# Reading a Nanobody Interface on a Hotdog Fold Thioesterase

The target is a hotdog fold thioesterase from Bacteroidota, and the binder is a nanobody, numbered sequentially along the chain shown.

Target sequence: MSKARKVYESMMENDFCSQWLRINPILIEEGHCILEMEVRKEMLNGFGTLHGGMAYSLADSALAFASNSYGRISPLINGNMSYAKGAKLGDTLRAEAKVISLGNKKADIDVTITCVGHEEPFYFFRGTVYRTSKEHDV

Starting nanobody, the first parent sequence: QVQLVESGGGLVRPGGSLRLSCAASGSLFGNNIMGWYRQAPGKQRELVARILDDGRPNYADSVKGRFTISRDNAKNAVYLQMNSLKPEDTAVYYCNAELFSKNTRNYWGQGTQVTVSS

Every structure and every binding outcome described here came from a structure prediction model; none was measured.

## CDR1 and the tip of CDR3

Trial 1 combined N31D in CDR1 with F100I in CDR3. With both swaps made, the binder was predicted to bind the target worse, so the parent sequence stayed. The parent's Phe100 rested against the target's Ile26, Leu27, Ile34 and Arg94, while Ile100 kept only Ile26 and Leu27. Asn31 had lightly touched those same two residues, and Asp31 held no lasting contact. The smaller, non-aromatic side chain at 100 probably covered less of the target, though the trial could not separate the two swaps.

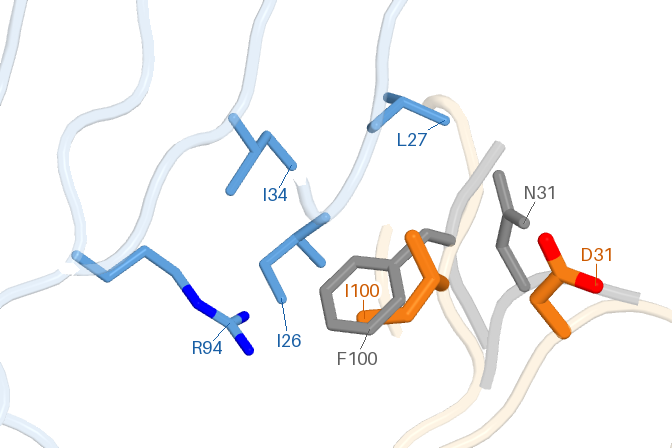
F100I and N31D near the target's Ile26, Leu27, Ile34 and Arg94 (old side chains gray, new ones orange, target residues blue), and their consequence for complex formation: a predicted loss. Only one of the repeated predictions is pictured each time, with dashes for its possible hydrogen bonds; the text follows the consensus of the predictions, so the two can differ.

Trial 2 paired D54N in CDR2 with F100L in CDR3. Predicted binding to the target was impaired, and the parent was kept. Position 54 had no lasting target contact before or after. Leu100 still reached Ile26, Leu27, Ile34 and Arg94, and now Glu29, but only lightly. Elsewhere, the binder's Leu47 came to rest on the target's Val116 and Gly117, and the backbone of Lys102 hydrogen-bonded to Glu29. These gains evidently did not compensate.

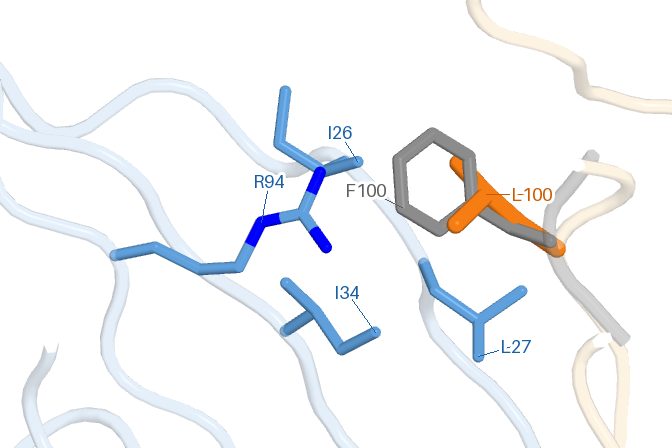
F100L beside the target's Ile26, Leu27, Ile34 and Arg94, and its consequence for complex formation together with D54N: a predicted loss.

Trial 3 made N31I and I33V in CDR1 together with S101G in CDR3. Set against the parent sequence, the variant was predicted to be a far inferior binder, and it was dropped. In the parent, all three residues made only light contacts: Asn31 with Ile26 and Leu27, Ile33 with Ile26, Glu36 and Arg94, and Ser101 with Leu27, Glu29 and His32. The model found no dependable placement for the variant, so its contacts cannot explain the loss.

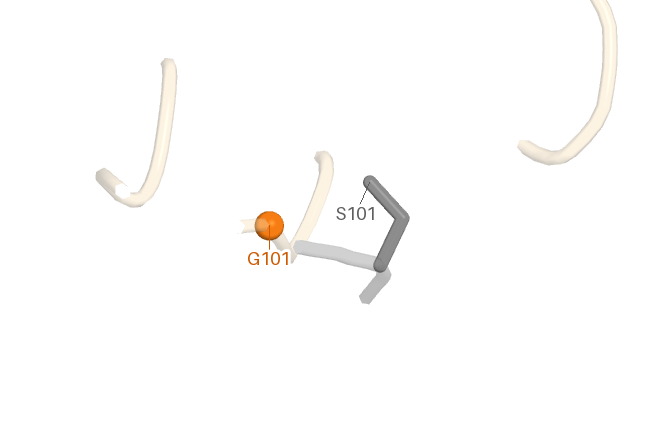
S101G, with no target residue close enough to be drawn, and the consequence of the triple swap for complex formation: a predicted loss.

Trial 4 joined N31I to F100L. The outcome was a predicted destabilization of the complex with the target, and the parent sequence stood. Ile31 held no lasting target contact, and Leu100 rested on Ile26 alone, where Phe100 had covered four residues. Leucine's smaller, non-aromatic side chain may account for part of this.

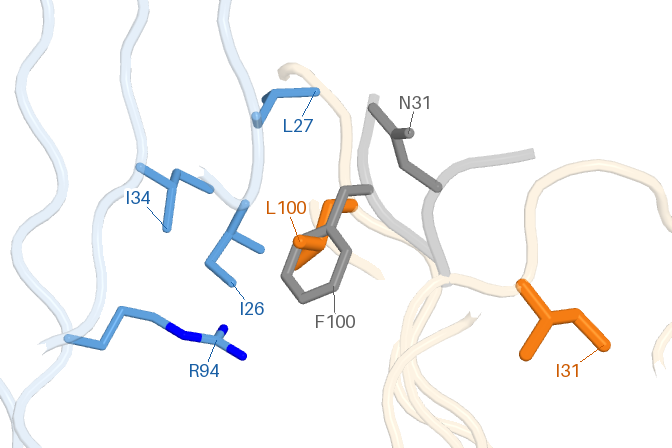
F100L and N31I near the target's Ile26, Leu27, Ile34 and Arg94, and their consequence for complex formation: a predicted loss.

## CDR2 beside Asn24

Trial 5 made a single swap in CDR2, R56Y. With it, the binder was predicted to bind the target much worse, and the parent was retained. Arg56 had hydrogen-bonded to the target's Asn24. The model could not place the tyrosine variant reliably, so what replaced that bond is unknown.

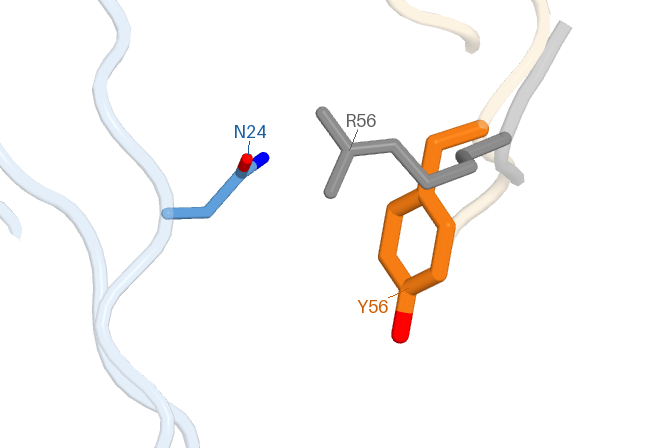
R56Y near the target's Asn24, and its consequence for complex formation: a predicted loss.

Trial 6 tested D54E, also in CDR2. Predicted binding to the target was preserved, about level with the parent, and the swap was not carried forward. Neither Asp54 nor Glu54 held a lasting target contact. Both are negatively charged, so a similar result is unsurprising.

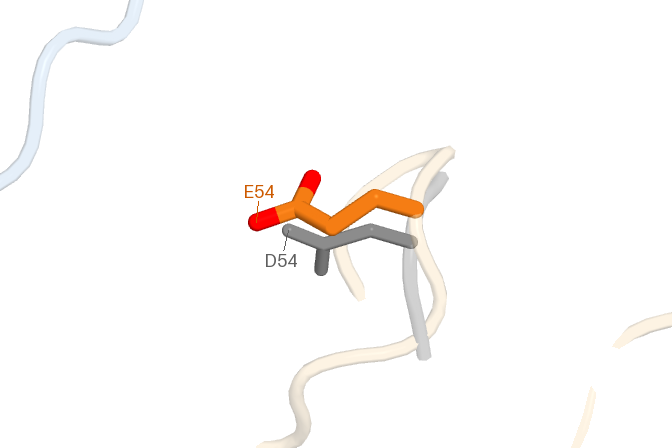
D54E, with no target residue close enough to be drawn, and its consequence for complex formation: no predicted difference.

## CDR3, positions 100 and 101

Trial 7 made F100L alone. Set against the parent sequence, the variant was predicted to be inferior, and the parent remained. Leu100 reached the same four target residues as Phe100 (Ile26, Leu27, Ile34 and Arg94), but only lightly. The likely reason is leucine's smaller size and lack of an aromatic ring. Here the loss belongs to F100L itself.

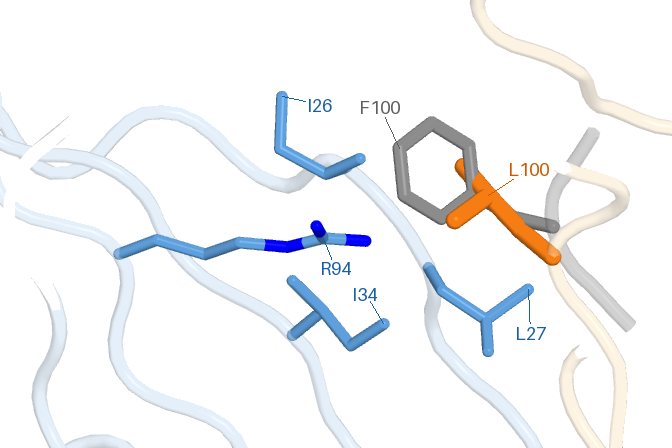
F100L beside the target's Ile26, Leu27, Ile34 and Arg94, and its consequence for complex formation: a predicted loss.

Trial 8 made S101G alone. The outcome was a predicted stabilization of the complex with the target, and the variant became the new parent sequence. The contacts do not explain this: Gly101 kept light touches on Leu27 and His32 but lost Glu29, and neighboring Phe100 no longer rested on Ile34. The result does suggest that S101G was not, by itself, what spoiled trial 3.

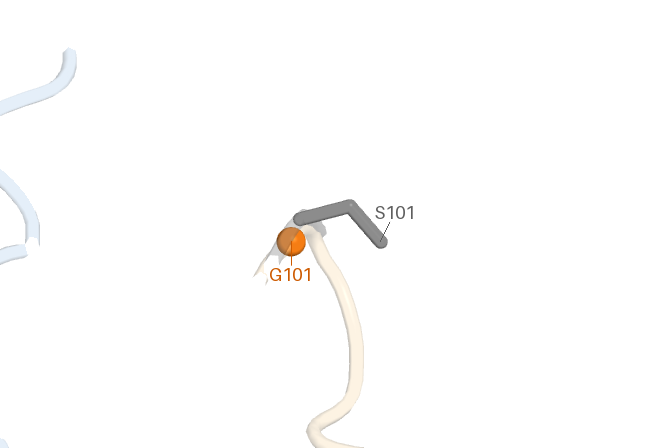
S101G, with no target residue close enough to be drawn, and its consequence for complex formation: a predicted gain.

Trial 9, built on Gly101, combined G30R in CDR1 with F100L. With both swaps, the binder was predicted to bind the target much worse, and the parent was kept. Position 30 had no lasting contact either way. Phe100 had rested on Ile26 and Arg94; Leu100 only brushed those two, Leu27 and Ile34. The side chain of Asn31 also gave up a hydrogen bond to the backbone of Ile26, resting on Leu27 instead.

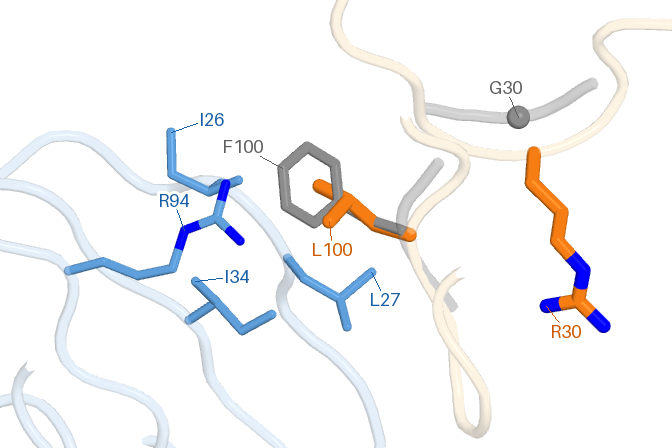
F100L and G30R near the target's Ile26, Leu27, Ile34 and Arg94, and their consequence for complex formation: a predicted loss.

## The three loops around Asn24 and Ile26

Trial 10 returned to R56Y, now alongside Gly101. Predicted binding to the target was severely impaired, and the parent did not change. Arg56's hydrogen bond to Asn24 disappeared, and Tyr56 made only a light contact with the target's Glu38. Swapping a charged, polar side chain for a mostly aromatic one may have cost more than it returned.

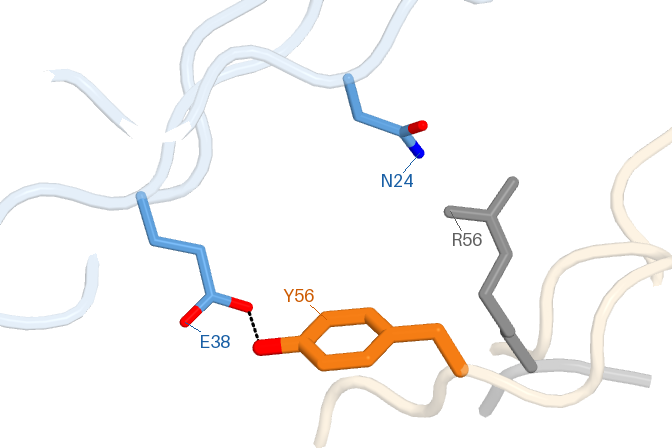
R56Y near the target's Asn24 and Glu38, and its consequence for complex formation: a predicted loss.

Trial 11 put N31I, R56Y and F100L together. Set against the parent sequence, the variant was predicted to be far inferior, and it was discarded. The parent's contacts at stake were Asn31's bond to the backbone of Ile26, Arg56's bond to Asn24, and Phe100's packing on Ile26 and Arg94. The variant had no trustworthy placement, so the shares of blame stay unknown.

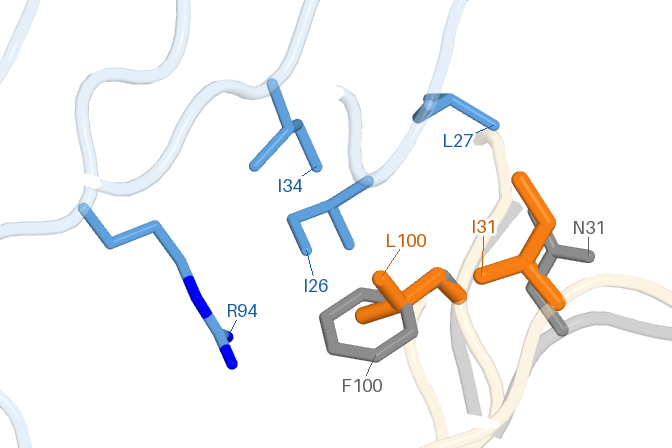
F100L and N31I near the target's Ile26, Leu27, Ile34 and Arg94, and the consequence of the triple swap for complex formation: a predicted loss.

Trial 12 made F100L alone in the Gly101 parent. The outcome was a strong predicted destabilization of the complex with the target, leaving the parent in place. Leu100 only grazed Ile26, Leu27, Ile34 and Arg94, and Asn31 lost its bond to the backbone of Ile26. The binder's Leu52 did settle on Ile26, but this apparently could not make up for the smaller side chain at 100.

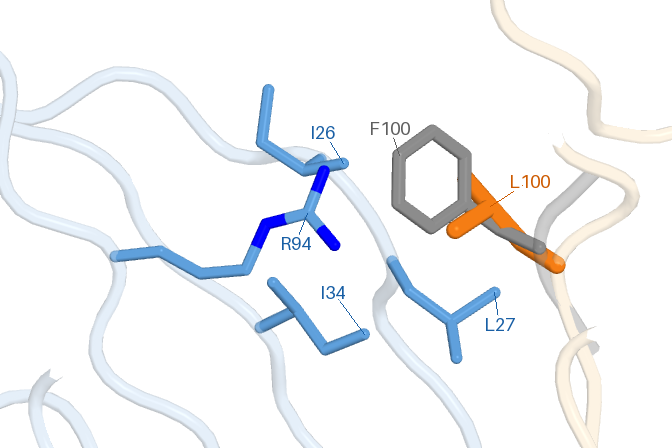
F100L beside the target's Ile26, Leu27, Ile34 and Arg94, and its consequence for complex formation: a predicted loss.

Trial 13 combined N31I, P57A in CDR2 and L99V in CDR3. With all three, the binder was predicted to bind the target much worse, and the parent stayed. Positions 57 and 99 had no lasting contacts before or after. Ile31 has no polar side chain with which to replace Asn31's hydrogen bond, a possible contributor. New contacts did form: Leu52 with Ile26, Arg56 with the backbone of Pro25, and Phe100 with Ile34. They did not rescue the variant.

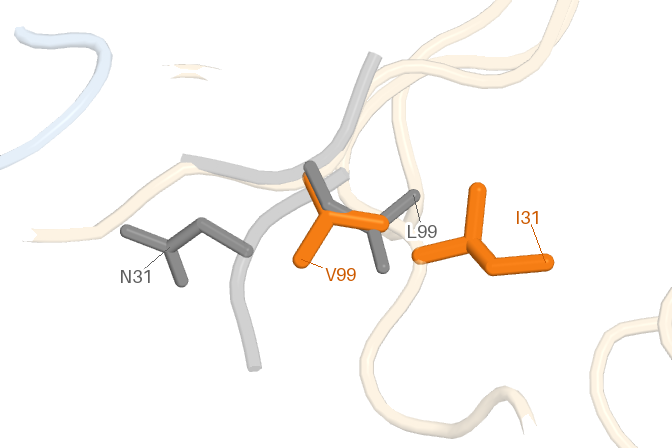
N31I and L99V, the old binder laid onto the new pose, with no target residue close enough to be drawn, and the consequence of the triple swap for complex formation: a predicted loss.

Trial 14 combined N31S, R56D and, in CDR3, N103D. Predicted binding to the target was severely impaired, and the parent was kept. Asn31 and Arg56 had supplied hydrogen bonds, and Asn103 a light touch on the target's Lys98. The variant could not be placed reliably. R56D does replace a positive charge with a negative one, which may have suited the nearby acidic Glu38 poorly.

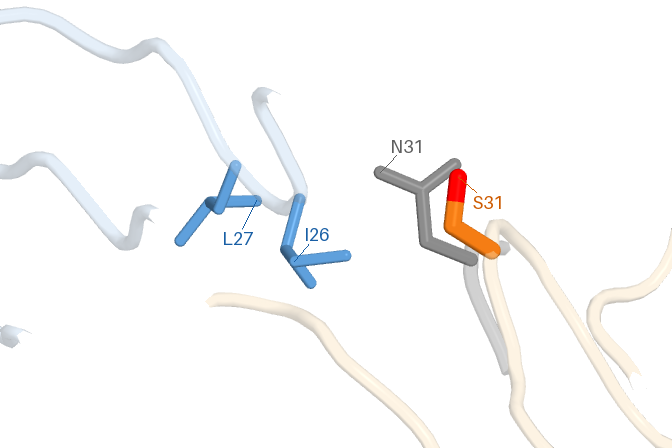
N31S near the target's Ile26 and Leu27, the variant laid onto the earlier design's pose, and the consequence of the triple swap for complex formation: a predicted loss.

## CDR2 as a unit, and its neighbors

Trial 15 changed three CDR2 residues at once: L52P, D54E and R56Y. Set against the parent sequence, the variant was predicted to be superior, and it became the new parent. Pro52 rested on Asn24 and Ile26, which Leu52 had only brushed. Glu54 formed a salt bridge with the target's Arg5 and lay against Pro25. Tyr56 packed on Arg22 and Asn24, and its backbone hydrogen-bonded to Asn24. Nearby, Asn31 traded its bond to Ile26 for packing on Leu27, Ile33 settled on Ile26, and Asn58 hydrogen-bonded to Glu38. The added charge pairing and packing probably helped, but the credit belongs to the set: D54E alone had been neutral and R56Y alone harmful in earlier parents.

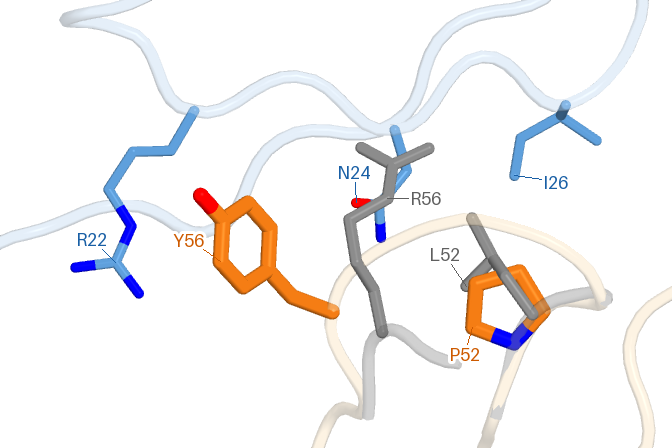
R56Y and L52P near the target's Arg22, Asn24 and Ile26, the old binder laid onto the new pose, and the consequence of the triple swap for complex formation: a predicted gain.

Trial 16 tried F100L in this new parent. The outcome was a strong predicted destabilization of the complex with the target, so the parent remained. Leu100 rested on Ile26 and Leu27 but gave up Arg94. Packing was also lost between Arg50 and Val116, Pro52 and Asn24, and Glu54 and Pro25, while the binder's Asp61 came close to the like-charged Glu38. Again, the smaller, non-aromatic side chain is the likely root.

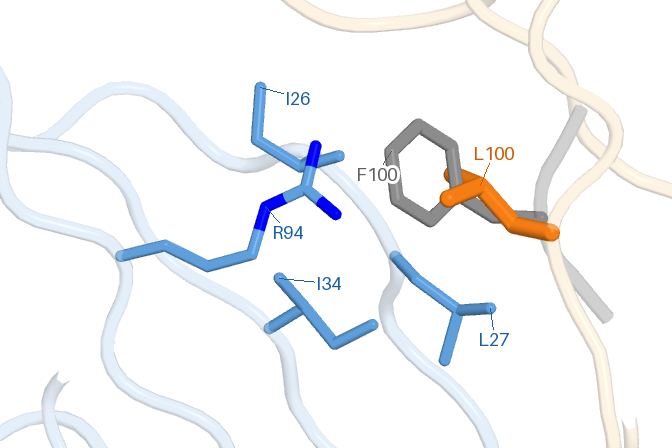
F100L near the target's Ile26, Leu27, Ile34 and Arg94, and its consequence for complex formation: a predicted loss.

Trial 17 combined G30R in CDR1 with D53E in CDR2. With both swaps, the binder was predicted to bind the target better, and the variant became the parent sequence. Neither position held a lasting target contact before or after, so the contacts do not explain the gain, nor can it be assigned to one swap.

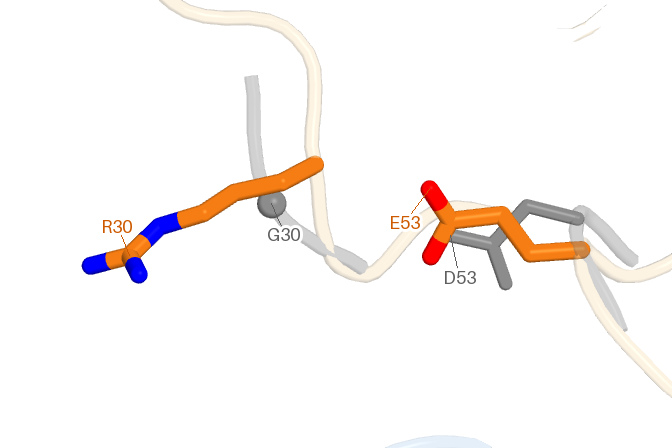
G30R and D53E, with no target residue close enough to be drawn, and their consequence for complex formation: a predicted gain.

## The best design and what the target wants

The trial 17 design was the overall best, predicted to bind far better than the starting nanobody.

Best design: QVQLVESGGGLVRPGGSLRLSCAASGSLFRNNIMGWYRQAPGKQRELVARIPEEGYPNYADSVKGRFTISRDNAKNAVYLQMNSLKPEDTAVYYCNAELFGKNTRNYWGQGTQVTVSS

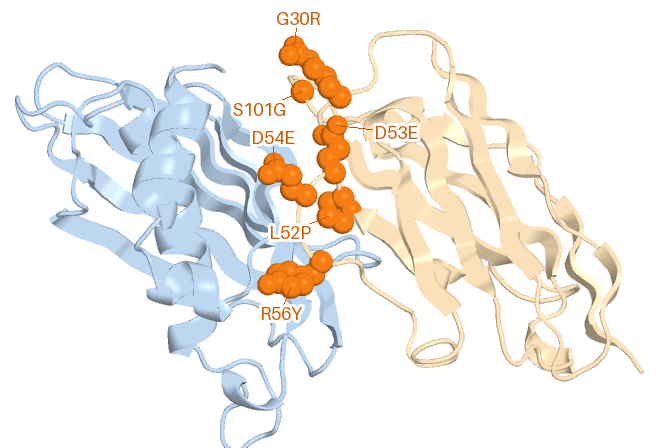
The whole final complex, with the target pale blue, the binder pale orange, and the side chains that differ from the start shown as orange spheres.

The predictions favor a large aromatic side chain at position 100, where phenylalanine packs on the target's Ile26, Ile34 and Arg94. Leucine lost every time, including alone in three different parents; isoleucine also lost, though in company with N31D.

Around that center, the target seems to want matched charges. In the final model, the binder's Arg50 pairs with Glu36, Lys64 with Glu38, Glu98 with Arg94, and Glu54 with Arg5, while Asn58 hydrogen-bonds to Glu38. Of these, only position 54 was varied, so the others are read from the model, not tested.

CDR2 is best treated as a unit. Pro52, Glu54 and Tyr56 worked together against Arg22, Asn24, Pro25 and Ile26, yet tyrosine at 56 failed without the other two changes. In CDR1, the predictions favor keeping Asn31 and Ile33, which pack on Leu27 and Ile26, although their replacements were only ever tried alongside other swaps. Glycine at 101 helped for reasons the contacts do not show, as did the pair Arg30 and Glu53.

What to avoid, then, is shrinking the aromatic at 100, changing Arg56 to tyrosine in isolation, and, more tentatively, placing negative charge near Glu38.